Biochemist: Which surface of the target does this nanobody cover?

Structural biologist: A mostly helical face of a bacterial nucleotidyltransferase, with hydrophobic side chains set among charged and polar ones. Every structure and binding outcome here is predicted, and none is measured.

Biochemist: The target sequence is: MNPKKRDNFLKALDSLEEAIALPIENQRDIAGIIKNFEFVYELGWKFLKAYLEDQGMESGSPKDVLTKAFQSKIINDEKIWLEIIQARNLSVHTYDRELAEKLVSNIKNDYMNSFRELKNIH

The starting nanobody, numbered sequentially rather than by an antibody scheme, is: QVQLVETGGGLVQAGGSLRLSCAASGNSLEDYLMGWFRQAPGKQRELVAAIELLGLTAYADSVKGRFTISRDNTKGSVYLQMNSLKPEDTAVYYCAALSVSSTNYEFDYWGRGTQVTVSS

The predicted pose of the binder on its target:
Amino acid sequence: MNPKKRDNFLKALDSLEEAIALPIENQRDIAGIIKNFEFVYELGWKFLKAYLEDQGMESGSPKDVLTKAFQSKIINDEKIWLEIIQARNLSVHTYDRELAEKLVSNIKNDYMNSFRELKNIH
Amino acid sequence: QVQLVETGGGLVQAGGSLRLSCAASGNSLEDYLMGWFRQAPGKQRELVAAIELLGLTAYADSVKGRFTISRDNTKGSVYLQMNSLKPEDTAVYYCAALSVSSTNYEFDYWGRGTQVTVSS
């Protein structure tokens, strides 16, 4: 597998880690975290896709990639990843201040561990 | 493929309430971001409310505090509770679904719509 995809994902994940570690003071901080989340999600599922293809598996959609990754025990919780896909899809369709605040909370508390699991893929 | 059918529309006086229901058949609702859209005459269709698998929601500013979206994945149903209705809420309301398999981030599945009319 091309190590550049892994490296790009890890850099994006590091940026998100740094963003959520800082105090959140305004809507620009919240928007920045959400944009980092969207970027980490995009790079993460495409990194998974590339890894599966290097293992000889065919894959297409984000859902298909996640199902195969779960069946191959690369990821541990398919349901949280289904939530992540839907949360990301929701964030691109609307700007809603209350959604944004809840999404940041969910990123910190519920989604980050799923992204961190991808670090184990070499 | 999911098929969506809306019910619960009708005529109501300002200040009143309606509950819209969307029955989904076919695939499990767990694979879909669900939304309610509306379109008033001469206006563009707009997202009113959306709800994802574990209950994260979004609302248009114009309906916050008055409308509540909910889902029942076991029954395959999505609801829109509409309180404190205003004449400006008059529109055709559509249930829509966005698949987790989508790569273009568009709602691809739509109901036929149900008319809501709010009189002064």

What does L56W in the binder's CDR2 do?

Structural biologist: It ranks far lower than the start. Leucine nestles against target L90, L99 and K102, whereas the tryptophan variant cannot be placed reliably. The ring is probably too large for that space.

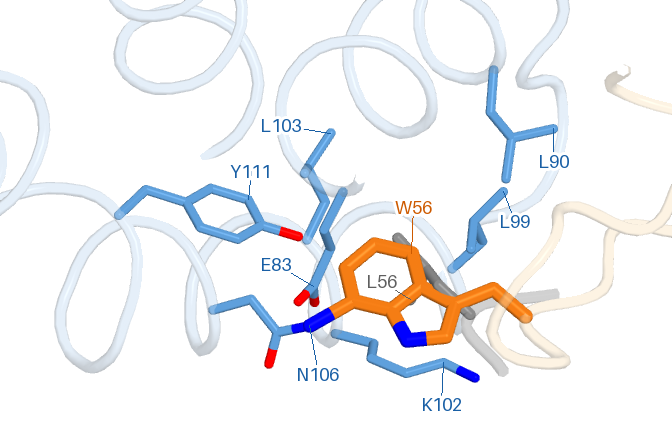
L56W, with the old side chain in gray, the new in orange, and target residues including L90, L99 and K102 in blue. Dashes in these pictures mark polar contacts in a single prediction; the description keeps to bonds found in a majority of the models.

Biochemist: And Y105R, in CDR3?

Structural biologist: The ranking hardly moves. Tyrosine hydrogen-bonds to target E42 and R88 and, through its backbone, H93. Arginine forms a salt bridge with E42 but sits near the positive R88, and both it and binder L98 lose contact with target H93. Gains and losses may cancel.

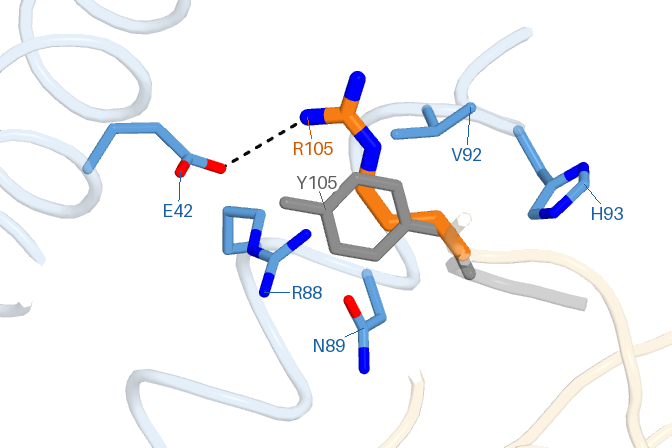
Y105R beside target E42, R88 and H93.

Biochemist: What about L33Y in CDR1?

Structural biologist: That is predicted to weaken binding greatly. Leucine rests on target N89 and L90; with tyrosine, no dependable binding arrangement emerges. Excess bulk is again a plausible cause.

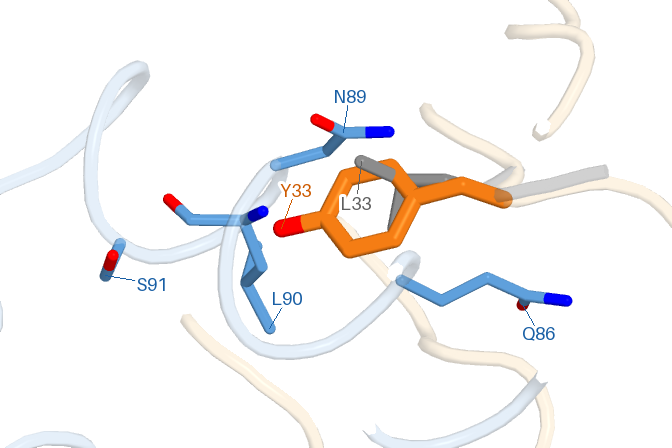
L33Y overlaid on the earlier design's pose, near target N89 and L90.

Biochemist: How does Y105F fare?

Structural biologist: It ranks lower. The ring still lies against target R88 and V92, but without the hydroxyl its hydrogen bonds to E42 and R88 disappear. This charged patch seems to prefer a polar partner.

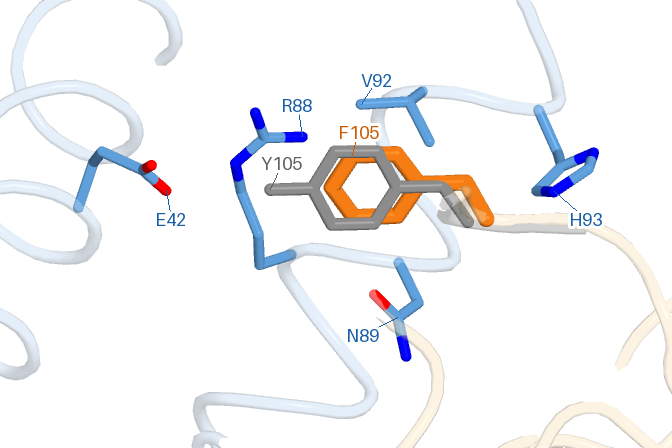
Y105F with target E42, R88 and V92.

Biochemist: And V100G, also in CDR3?

Structural biologist: Predicted binding weakens sharply. Valine fits among target K63, L82, I85 and Q86, while glycine only grazes the surface. Removing the side chain probably leaves a gap and loosens the loop.

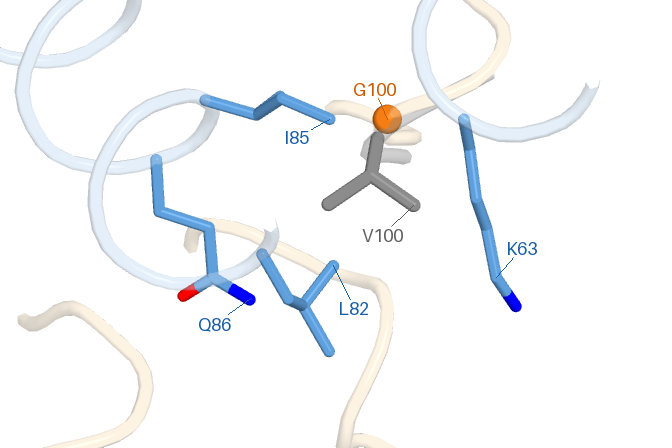
V100G among target K63, L82, I85 and Q86.

Biochemist: What does V100S do there?

Structural biologist: It is predicted to strengthen binding, and becomes the current lead. Serine gives up some hydrophobic contact but stays against target K63 and adds a hydrogen bond to Q86. Binder D31 also settles against that lysine. A small polar side chain apparently suits this partly polar site.

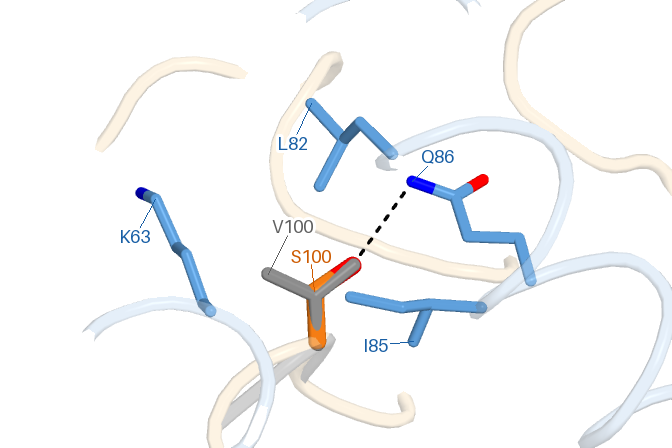
V100S among target K63, L82, I85 and Q86.

Biochemist: And S102R, further along the loop?

Structural biologist: This variant ranks below the current lead. Either residue only brushes target P62, so the contacts don't explain the drop.

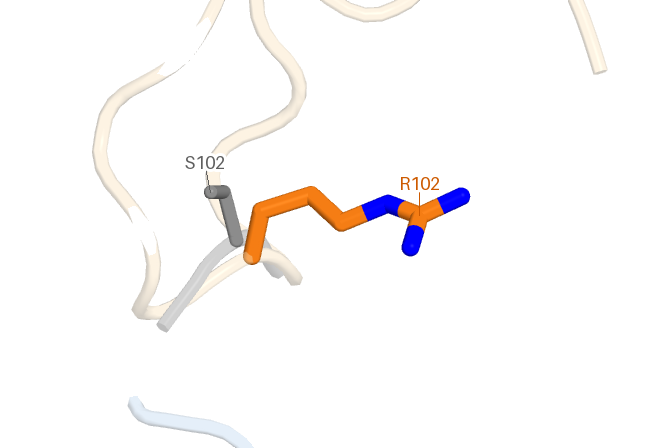
S102R, with no target residue close enough to draw.

Biochemist: What happens with S101D/Y105R in CDR3?

Structural biologist: The pair ranks higher and joins V100S in the current lead. Where serine made little contact, aspartate hydrogen-bonds to target S61. Arginine trades tyrosine's bonds to target E42 and H93 for a salt bridge with E38 and hydrogen bonds to S91 and the R88 backbone. Y105R alone was neutral in the starting design, but its contacts differ here, so neither mutation can take sole credit.

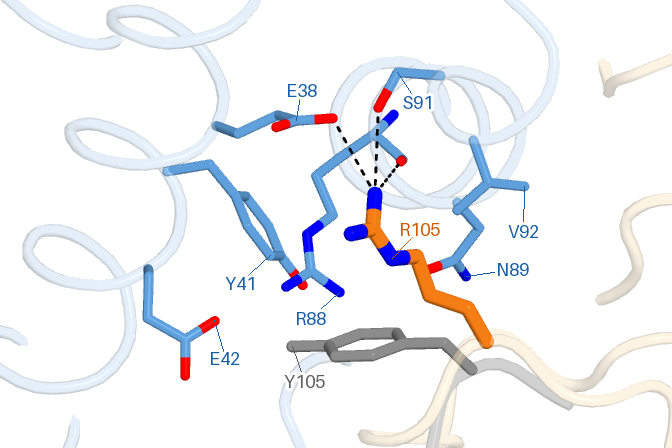
Y105R with target E38, E42, R88 and S91.

Biochemist: And D31K/S100N, across CDR1 and CDR3?

Structural biologist: Together they are predicted to weaken binding. Lysine removes binder D31's salt bridge with target K63. Asparagine keeps a hydrogen bond to target Q86, but binder E30 loses its backbone bond to that residue. Charge reversal may be responsible, though the larger residue at 100 could contribute.

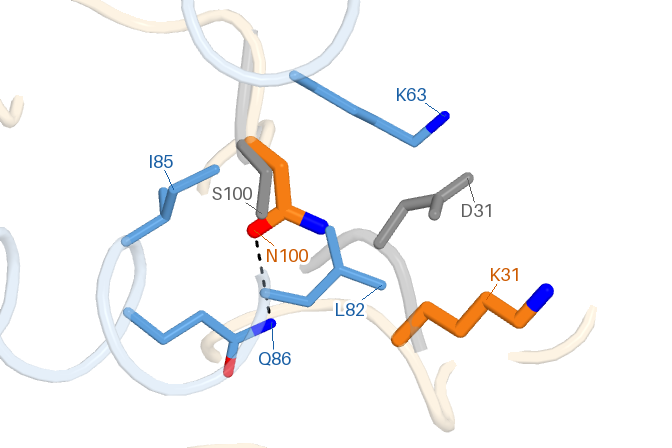
D31K/S100N near target K63, L82 and Q86.

Biochemist: How about Y32S in CDR1?

Structural biologist: It ranks lower. Neither side chain makes much contact with target Q86, yet binder S100 loses its hydrogen bond there. The tyrosine may help support the binding loops.

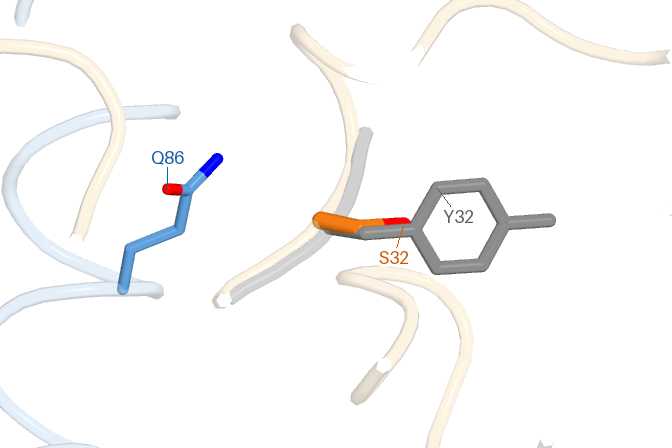
Y32S beside target Q86.

Biochemist: What does E52S do in CDR2?

Structural biologist: Predicted binding strengthens, and the current lead takes on this mutation. Glutamate sits close to target E83, another negative charge, whereas serine hydrogen-bonds to it. The backbones of binder L53 and L54 now bond to that glutamate too. Relieving the repulsion probably lets the loop settle against the helix.

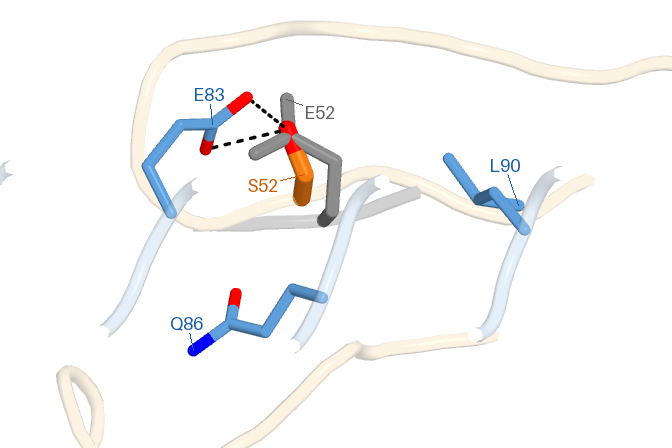
E52S with target E83, Q86 and L90.

Biochemist: And Y59F, at the end of CDR2?

Structural biologist: It ranks about level with the current lead. Both residues hydrogen-bond to target D96 through the backbone, which needs no hydroxyl.

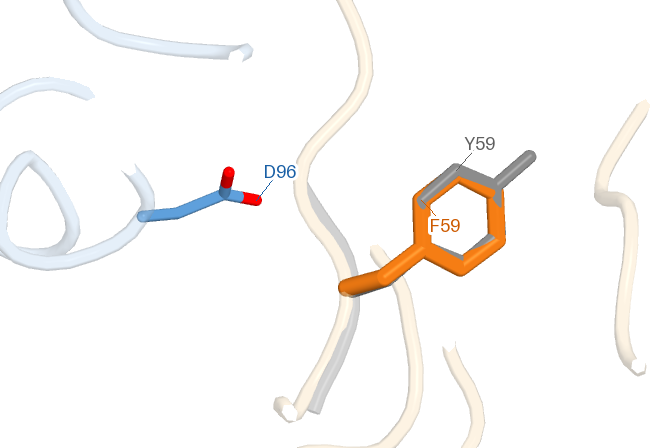
Y59F beside target D96.

Biochemist: What about Y59N?

Structural biologist: Again the ranking is essentially unchanged. The backbone bond to target D96 survives without the ring, suggesting that this side chain matters little. The current lead keeps tyrosine.

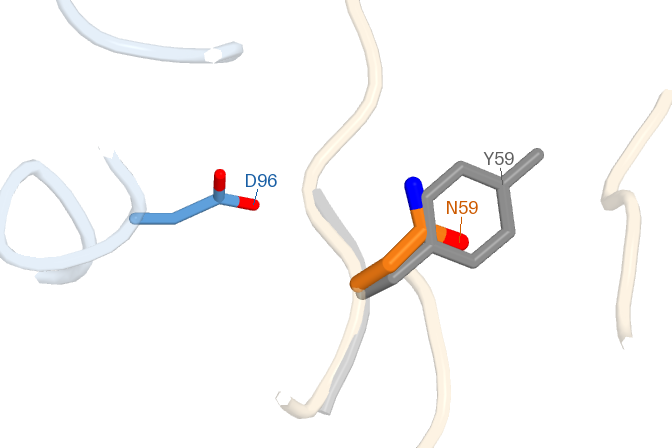
Y59N beside target D96.

Biochemist: How does L54I/A58G in CDR2 compare?

Structural biologist: That variant ranks lower. Isoleucine preserves leucine's contacts with target E83, but glycine loses alanine's snug fit against L90. Elsewhere, binder R105 loses its links to target E38 and S91, although contacts with H93 return. The interface may shift, but the two mutations' effects cannot be separated.

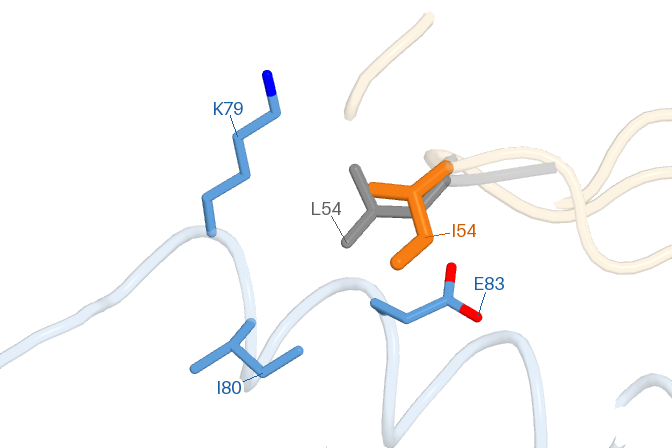
L54I near target K79, I80 and E83.

Biochemist: And D31T in CDR1?

Structural biologist: Predicted binding stays much the same. Threonine lies against target K63 and L82 without aspartate's salt bridge, and binder S100 loses its bond to target Q86. However, binder D101 now pairs with target K63, which may compensate.

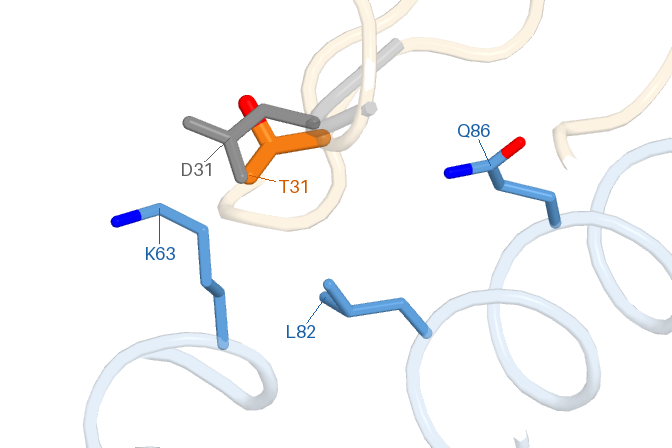
D31T with target K63, L82 and Q86.

Biochemist: What about E30Y next door?

Structural biologist: It makes no clear difference to the ranking. Tyrosine replaces a salt bridge to target K79 with packing against that lysine, perhaps an even trade. The backbone bond to target Q86 persists.

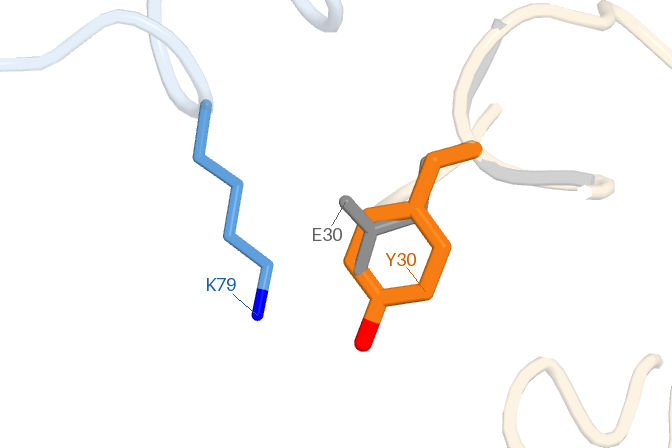
E30Y beside target K79.

Biochemist: And T103N in CDR3?

Structural biologist: The variant roughly ties with the current lead. Threonine leans on target P62 and asparagine scarcely reaches it, so that contact seems to contribute little.

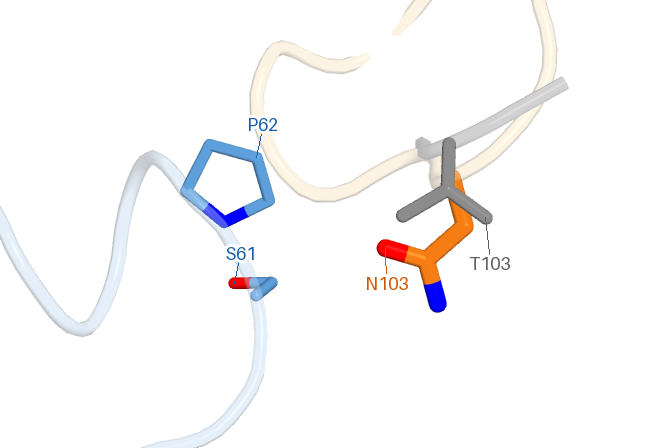
T103N near target S61 and P62.

Biochemist: Which design comes out best overall?

Structural biologist: The one carrying E52S/V100S/S101D/Y105R. It ranks far higher than the start, and its interface is predicted with confidence. Its sequence is: QVQLVETGGGLVQAGGSLRLSCAASGNSLEDYLMGWFRQAPGKQRELVAAISLLGLTAYADSVKGRFTISRDNTKGSVYLQMNSLKPEDTAVYYCAALSSDSTNREFDYWGRGTQVTVSS

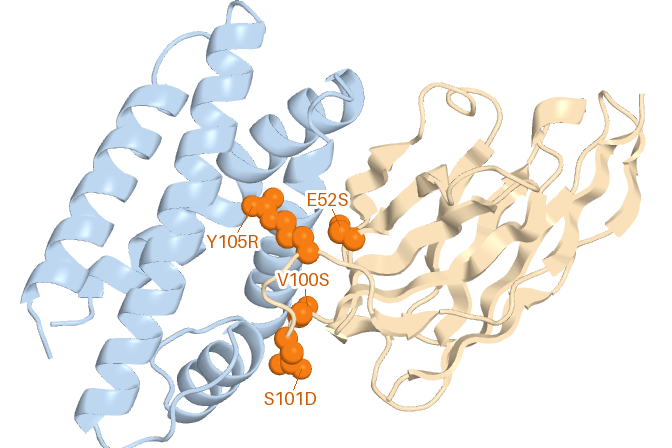
The whole final complex, with the target in pale blue, the binder in pale orange, and side chains that differ from the start as orange spheres.

Biochemist: So what does this target want from a binder?

Structural biologist: The predictions favor moderately sized hydrophobic side chains around target L90, supplied by binder L33 and L56, with the small A58 alongside. Around that patch they favor small hydrogen-bonding residues: serine at binder position 52 for target E83, and at 100 for target Q86. In CDR3, aspartate at 101 and arginine at 105 are favored as a pair, reaching target S61 and E38 respectively. An acidic partner for target K63 also looks useful, whether at binder position 31 or 101.

They disfavor large aromatics at binder positions 33 and 56, a negative charge at 52, glycine at 100 and phenylalanine at 105. Binder positions 30, 59 and 103 tolerate the mutations tried. Sparse contact does not guarantee such freedom, though: the predictions favor keeping the binder's Y32 and S102, even though both hardly meet the target.